Side-chain swaps in a minibinder against a Negativicutes helix-turn-helix protein

The target, a helix-turn-helix protein from Negativicutes (possibly one domain of it): MEPNYLEIGKRLQEARKSANMSQQDLANLMNVSSSYVKNTERGGKPSISYLFTVANNCSVSFDWLLTGTHTSLDLKQIPNSNEETEDLLDNLRNILNTADPDIRIWAKVQLQKMFGEYLPAKK

The starting 74-residue minibinder: SPERDKSIKEKAITILDLLNDPDNQPLVQEFRSVIPILNVLLAKANPENAKLVRKTIRKAKKRLKEQIKKEAAQ

Folding the sequences together gives this model.
């Protein structure tokens, strides 16, 4: 079995078009030529950085770009990116650290209701 | 399932091929995204695919170690 860069290229094009980006838009974002973008969509080997940039900007996953399937556990999804996990943690931290005490208290209560049996006991 | 085994093998082969390309220089943050994907693949892999995924993880970790030094020197 060999990598299927032709199929990867089709998914790269599909993702770009679904995000309403031109080949030039992607080329500008990656600081590469539009010929590079065109070549990857025609079966040229993309860089890993290019794959992650497409995934991040076109709202698809890295592993979907590779095979058209997700590695995920479906509804038990472990994040497919450390960046995505860190963004969620940062957003939660910001909510829990908000200056508005009503929002902060509400958020803490929701976390306890949803995940309380999995959280460590309070001191 | 045969379909899942084929998908795991294809992902591992593709990532390894990309990592073996010396012109492919992923950033530290991109390795932090790739390695968890490989660990999920390993958890689901049959014995044959597990050997391939472990090989790919070793390559990724080696390249990550080199990239950490490169970014620290910048």
């Amino acid at each position: 079995m060999e990598p299927n860069y032709l199929e990867i290229g089709k998914r790269l094009q599909e993702a770009r078009k679904s995000a309403n980006m031109s080949q030039q838009d992607l080329a500008n974002l990656m600081n590469v030529s539009s010929s590079y973008v065109k070549n990857t969509e025609r079966g040229g080997k993309p860089s890993i950085s290019y794959l992650f940039t497409v995934a991040n900007n076109c709202s698809v996953s890295f592993d979907w770009l590779l095979t058209g399937t997700h590695t995920s556990l479906d509804l038990k999804q472990i994040p497919n990116s450390n960046e995505e996990t860190e963004d969620l943690l940062d957003n939660l931290r910001n909510i829990l650290n908000t200056a508005d005490p009503d929002i902060r208290i509400w958020a803490k209560v929701q976390l306890q209701k949803m995940f309380g049996e999995y959280l460590p006991a309070k001191k | 399932s045969p379909e899942r085994d084929k998908s795991i093998k294809e992902k591992a082969i593709t990532i390894l091929d990309l990592l073996n390309d010396p012109d492919n220089q992923p950033l530290v943050q991109e390795f932090r995204s790739v390695i968890p994907i490989l660990n999920v693949l390993l958890a689901k892999a049959n014995p044959e695919n597990a050997k391939l995924v472990r090989k790919t993880i070793r390559k990724a970790k080696k390249r990550l170690k080199e990239q950490i030094k490169k970014e620290a020197a910048q």

The binder's first helix lay across the target's N-terminal residues and a patch including Phe62, Asp63, Leu66 and Thr67. The following loop met Lys45, Ser47 and Ile48, and the second helix reached Ser49, Phe52 and Phe62. Three-letter names refer to the target unless I say otherwise. All structures and binding effects here are model predictions, so experiments might disagree.

A script chose the swaps, applying each set to the best binder so far, which I call the incumbent.

Design 1. Lysine 9 went to glutamate and isoleucine 13 to valine. Both old residues touched Met1, and the isoleucine also packed against Glu2 and Pro3. I'd call the pair a heavy loser for predicted binding. No reliable pose emerged. Valine has shorter reach and suits helices less well, but the swaps weren't tested separately.

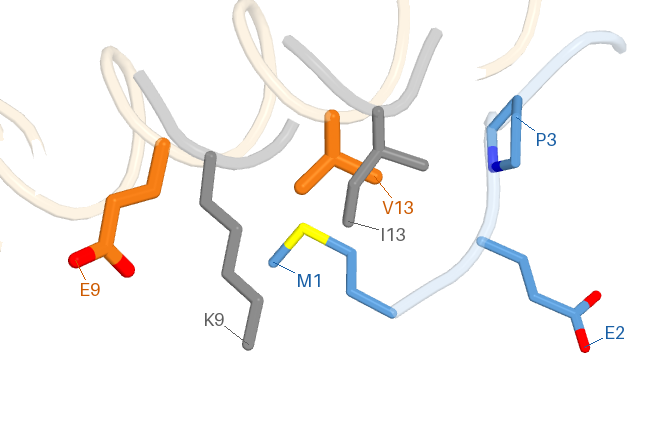
Lysine 9 to glutamate and isoleucine 13 to valine, overlaid on the earlier pose near Met1, Glu2 and Pro3, with old side chains gray, new ones orange and target residues blue. Dashes in these pictures mark polar contacts in a single prediction; the text goes by what most predictions agree on, which may be fewer bonds.

Design 2. Glutamate 10, which rested on Met1 and Thr67, became glutamine, and leucine 27, which grazed Ser49, became threonine. The modelled grip was about as tight as the incumbent's, so neither swap was kept. Glutamine preserved the packing and hydrogen-bonded to the Glu2 backbone, while threonine remained at the fringe.

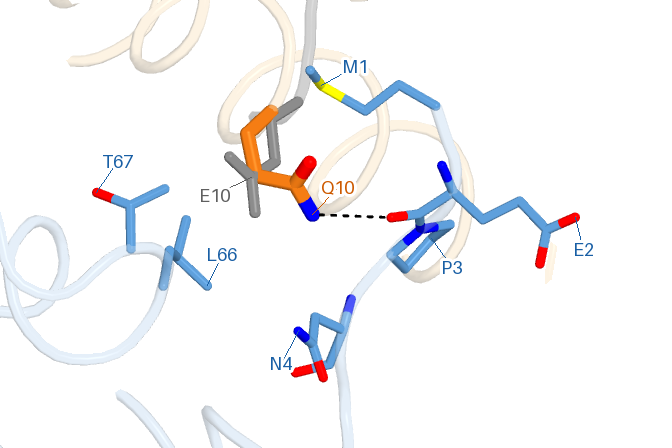
Glutamate 10 to glutamine near Met1, Glu2 and Thr67.

Design 3. The swap was isoleucine 37 to threonine, where the isoleucine had packed against Phe62. What followed was a large drop in predicted binding. Threonine only brushed Phe62 and Asp63, suggesting that in this setting the smaller, more polar side chain covered the ring poorly.

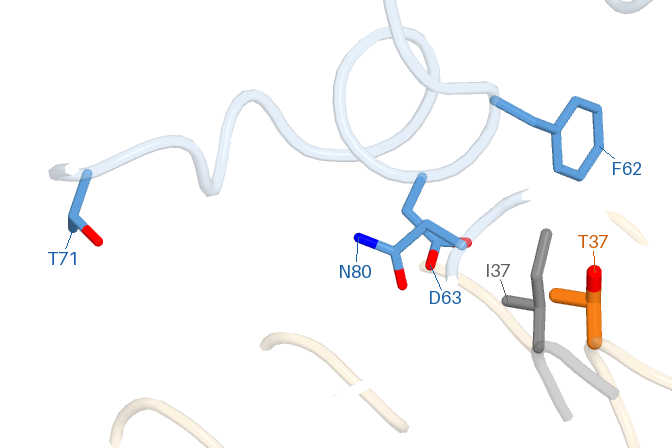
Isoleucine 37 to threonine beside Phe62 and Asp63.

Design 4. Glutamate 10 to glutamine came alone, again beside Met1 and Thr67. I'd call it neutral for predicted binding, and the incumbent stayed. The Glu2 backbone bond reappeared, and binder Val40 reached Leu73. Apparently neither the negative charge nor the added bond counted for much.

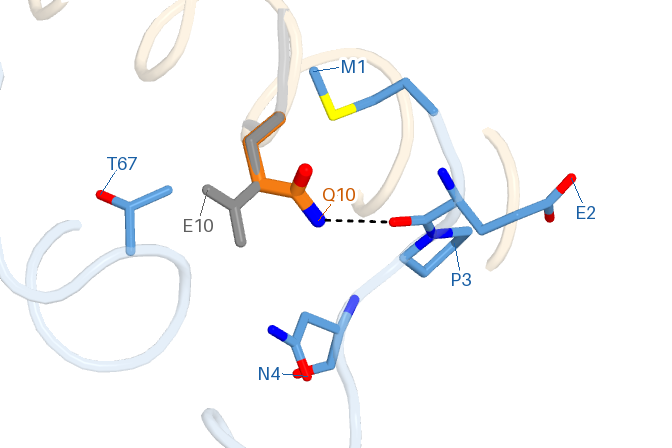
Glutamate 10 to glutamine near Met1, Glu2 and Thr67, with the old binder overlaid on the new pose.

Design 5. Leucine 18 went to lysine and valine 40 to tyrosine. The leucine sat among Tyr5, Lys45 and Ile48, while the valine had no consistent partner. The binder was predicted to hold far more loosely than the incumbent, with no dependable pose. I suspect the positive charge placed in a greasy spot beside Lys45, though the bulky tyrosine could also have contributed.

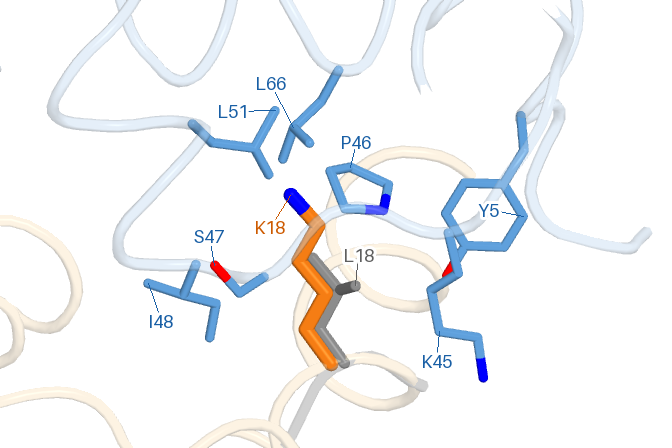
Leucine 18 to lysine, overlaid on the earlier pose among Tyr5, Lys45 and Ile48.

Design 6. Lysine 9, against Met1, became glutamate, and lysine 69, away from the interface in the third helix, became alanine. Predicted binding improved, and this became the incumbent. Glutamate still touched Met1, and binder Thr14 picked up Tyr5. The lower positive charge or alanine's preference for helices may have helped, but I can't divide the credit. Glutamate's acceptability here casts more suspicion on the valine in design 1.

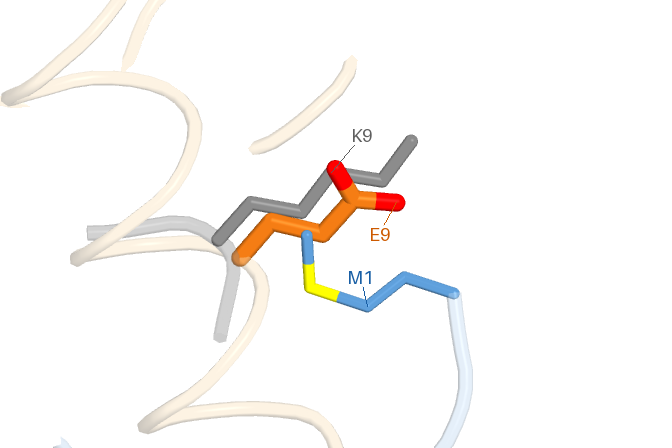
Lysine 9 to glutamate beside Met1.

Design 7. Next came glutamate 9 to arginine, at that same Met1 contact. I'd call it a loser for predicted binding. Arginine hardly reached Met1. Together with the earlier lysine, this hints that an acid suits the position better than a base, perhaps because the target's amino terminus is positive.

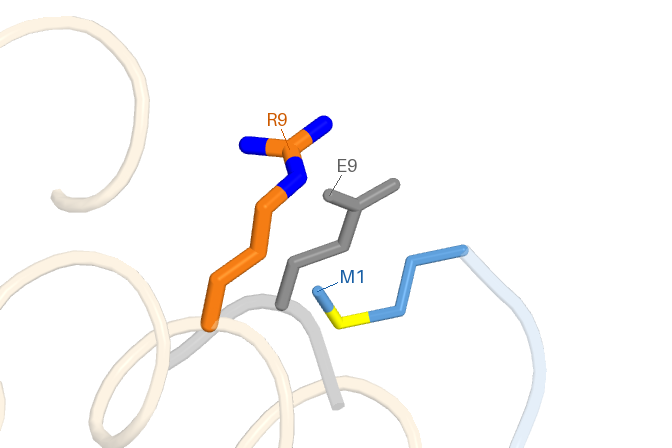
Glutamate 9 to arginine beside Met1.

Design 8. Threonine 14, which packed against Pro3 and Tyr5, became tyrosine. The computed hold was looser than the incumbent's. The ring touched Met1, Pro3, Asn4, Tyr5, Ile8 and Leu66 and hydrogen-bonded to the Asn4 backbone. However, binder Lys6 and Glu9 lost Met1, and binder Glu10 lost Thr67. The larger residue seems to have made room at its neighbors' expense.

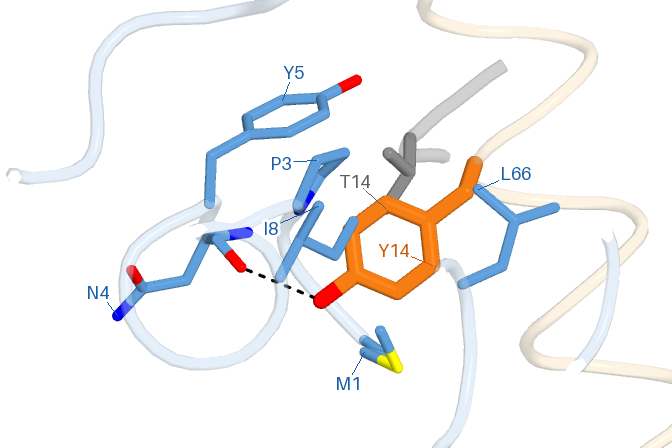
Threonine 14 to tyrosine among Pro3, Asn4, Tyr5, Ile8 and Leu66.

Design 9. The swap was valine 34 to tyrosine, on the second helix against Phe52. Predicted binding fell sharply, and no trustworthy pose remained. An aromatic partner for Phe52 sounds appealing, but the space was probably too tight for a rigid ring.

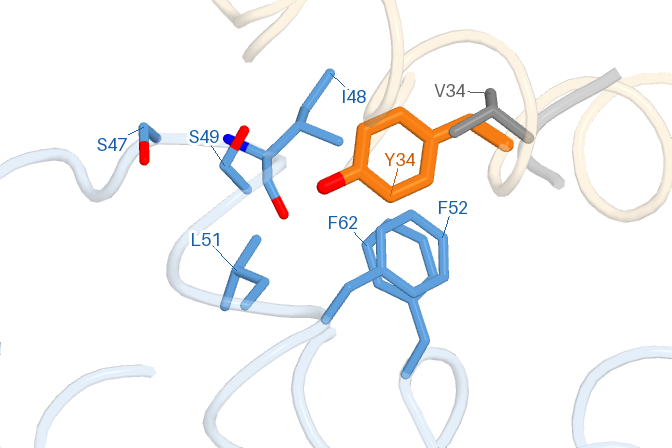
Valine 34 to tyrosine, overlaid on the earlier pose near Ile48, Phe52 and Phe62.

Design 10. Lysine 6 went to glutamate and lysine 44 to leucine. The first packed against Met1, and the second skimmed Thr71 and Ser72. I'd call this a big loser for predicted binding. The model couldn't place the binder with confidence, and such modest contacts don't explain why. Removing positive charge evidently wasn't a general recipe.

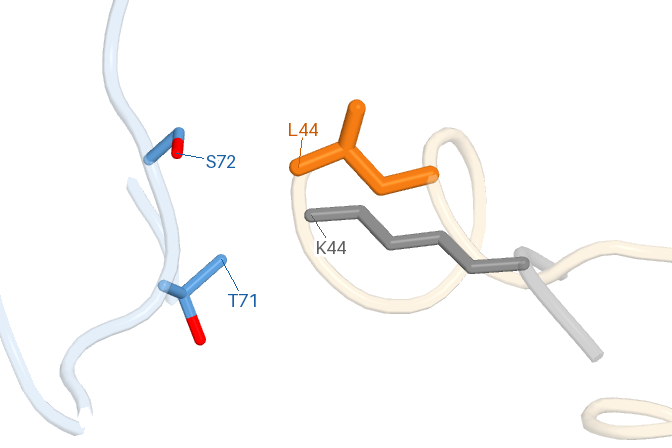
Lysine 44 to leucine, overlaid on the earlier pose near Thr71 and Ser72.

Design 11. Serine 7, hydrogen-bonded to Thr69, and glutamate 9, against Met1, both became tyrosine. The binder was expected to hold more loosely than the incumbent. Binder Tyr7 packed on Thr67 and Thr69 without the serine's bond, and binder Tyr9 bonded to the Met1 backbone. Meanwhile, binder Lys6 lost Met1 and binder Ile13 lost Glu2 and Pro3. As in design 8, bulk may have disturbed the fit along the N-terminal segment.

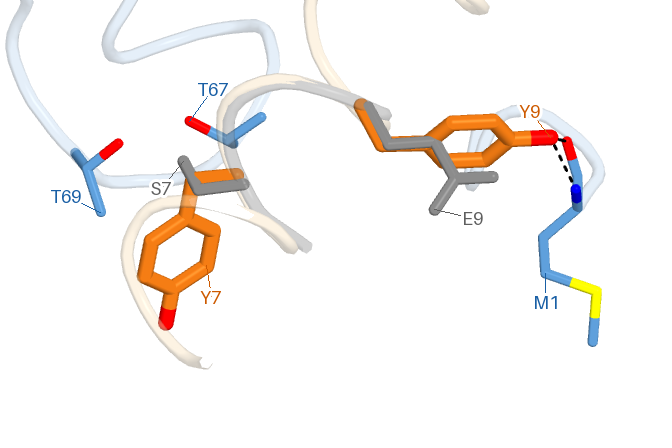
Serine 7 and glutamate 9 to tyrosine near Met1, Thr67 and Thr69, with the old binder overlaid on the new pose.

Design 12. Glutamate 30 became glycine. It had hydrogen-bonded to Ser49 and packed against both Ser49 and Phe52. The result was a large predicted impairment. Glycine made only glancing contacts, the pose moved, binder Asn24 and Pro26 lost their packing on Ile48, and binder Ser7 lost its Thr69 bond. The swap probably removed an anchor and loosened the helix at once.

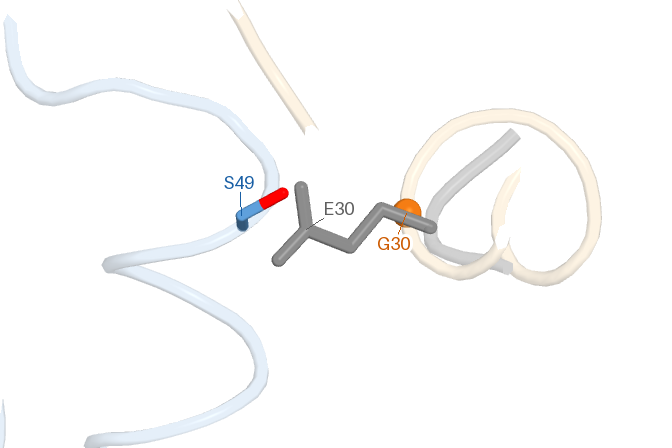
Glutamate 30 to glycine beside Ser49, with the old binder overlaid on the new pose.

Design 13. Proline 36, in the second helix with no regular target partner, became serine. I'd call it a winner for predicted binding, and it took over as incumbent. Serine hydrogen-bonded to the Gly116 backbone, and binder Leu41 settled against Thr71. The new bond may have helped, as may replacing a residue that interrupts a helix's backbone hydrogen bonding.

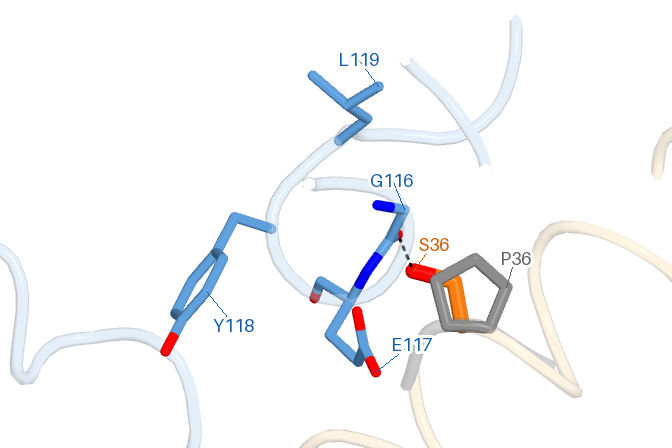
Proline 36 to serine near Gly116 and Tyr118, with the old binder overlaid on the new pose.

Design 14. Serine 7 went to asparagine and isoleucine 15 to methionine. The serine bonded to Thr69, and the isoleucine packed against Phe62 and Leu66. The modelled hold was looser than the incumbent's. Asparagine bonded to both Thr67 and Thr69, methionine kept the same partners, and binder Asp21 formed a salt bridge with Lys45, although binder Leu41 left Thr71. These contacts don't readily account for the decline.

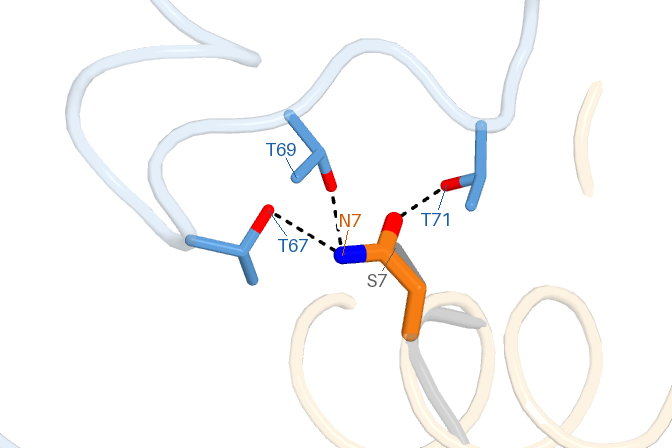
Serine 7 to asparagine near Thr67, Thr69 and Thr71, with the old binder overlaid on the new pose.

Design 15. The swap was glutamate 10 to leucine, between Met1 and Thr67. There was no net effect on predicted binding, so glutamate stayed. Leucine packed against the same pair, while binder Lys11 lost its Thr69 backbone bond and binder Leu41 lost Thr71. With acid, amide and hydrocarbon all tolerated, this position seemed indifferent to polarity.

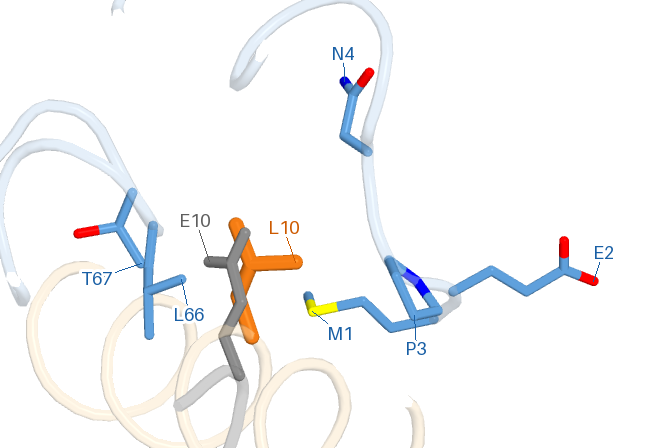
Glutamate 10 to leucine near Met1 and Thr67.

Design 16. Valine 34, against Phe52, became leucine, and serine 36, bonded to Gly116, returned to proline. I'd call the pair neutral for predicted binding, and it wasn't kept. Leucine lightly touched Ile48, Phe62 and Leu66, and the Gly116 bond vanished. The pose shifted, with binder Glu10 trading Thr67 for Asn4. Since serine had previously beaten proline, leucine may have compensated through this different fit.

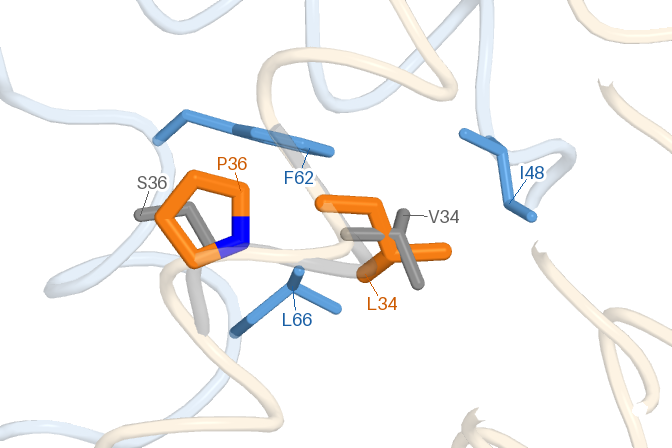
Valine 34 to leucine and serine 36 to proline, with Ile48, Phe62 and Leu66 drawn and the old binder overlaid on the new pose.

Design 17. Isoleucine 13 went to leucine and asparagine 24 to tryptophan. The isoleucine covered Met1, Glu2 and Pro3, while the asparagine touched Ser47 and Ile48 and bonded to the Ile48 backbone. The predicted grip was far looser than the incumbent's, with no credible pose. Tryptophan would struggle to reproduce that compact polar contact, but the change at position 13 could also be responsible.

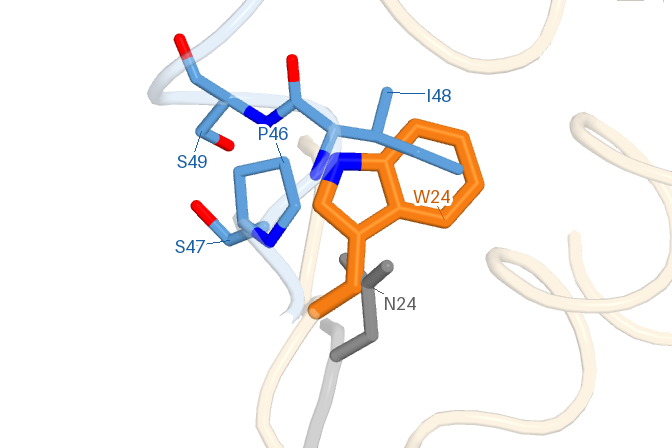
Asparagine 24 to tryptophan, overlaid on the earlier pose near Ser47 and Ile48.

Design 18. Isoleucine 37, now against Phe52 and Phe62, became threonine, and lysine 44, grazing Thr71 and Asp74, became alanine. Predicted binding improved, making this the incumbent. Threonine packed on Phe62, and alanine barely met Thr71. Binder Ser7 added a bond to Thr67, binder Asp21 paired with Lys45, and binder Val34 reached Ile48. The same threonine had fared badly in design 3, so context mattered. Perhaps alanine 44 or the earlier removal of proline 36 let the helix sit differently.

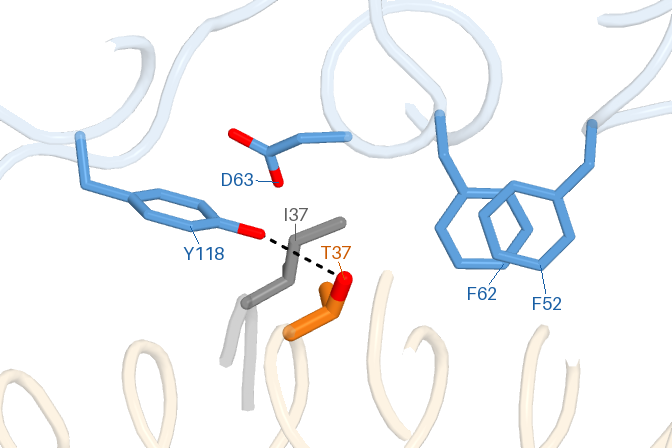
Isoleucine 37 to threonine near Phe52, Phe62 and Tyr118.

Design 19. Leucine 41, which packed against Thr71, became serine. I'd call it a severe loser for predicted binding, with no convincing pose. Design 15 had lost the Thr71 contact without harm, so I suspect the leucine also supported the binder's own fold.

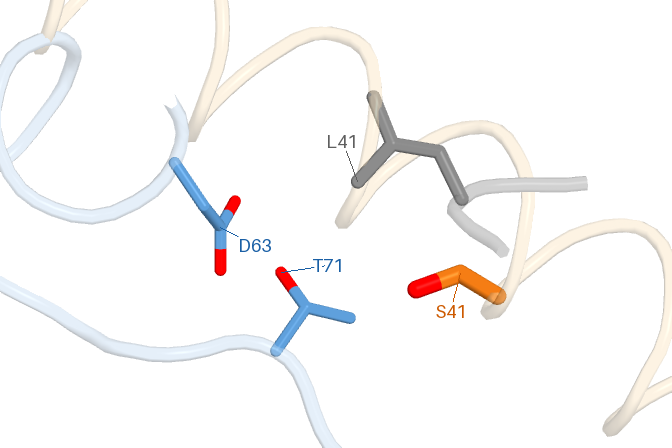
Leucine 41 to serine, overlaid on the earlier pose near Asp63 and Thr71.

Design 18 was the best overall, with a confidently modelled interface and far better predicted binding than the start. It carried lysine 9 to glutamate, proline 36 to serine, isoleucine 37 to threonine, lysine 44 to alanine and lysine 69 to alanine.

Its sequence: SPERDKSIEEKAITILDLLNDPDNQPLVQEFRSVISTLNVLLAAANPENAKLVRKTIRKAKKRLKEQIAKEAAQ

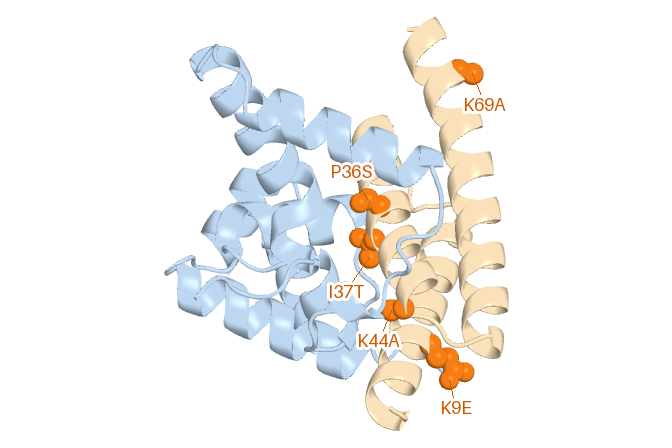
The final complex, with the target pale blue, the binder pale orange and side chains that differ from the start as orange spheres.

For this target, the predictions favor a nonpolar center with well-placed polar contacts around it. Binder Ile13 covered Met1 through Pro3, binder Ile15 met Phe62 and Leu66, and binder Leu18, Leu19 and Val34 gathered around Ile48, with the valine also on Phe52. On the polar side, binder Lys11 paired with Asp63, binder Asp17 and Asp21 with Lys45, binder Asn24 with the Ile48 backbone, and binder Ser7 with Thr67 and Thr69. Several of these were never varied alone, so their individual importance is inferred.

The clearest predicted preferences in the binder were for glutamate over glycine at 30, leucine over serine at 41, glutamate over arginine at 9, and a compact side chain at 14. Serine was favored over proline at 36, although its Gly116 bond was absent from the final model. Position 10 was permissive, and threonine at 37 depended on its surroundings. The predictions argue against tyrosine at 14 or 34 and, less directly, against charge at 18 or aromatic bulk at 7 and 24. They also favor preserving the fit of neighboring residues over simply adding contacts.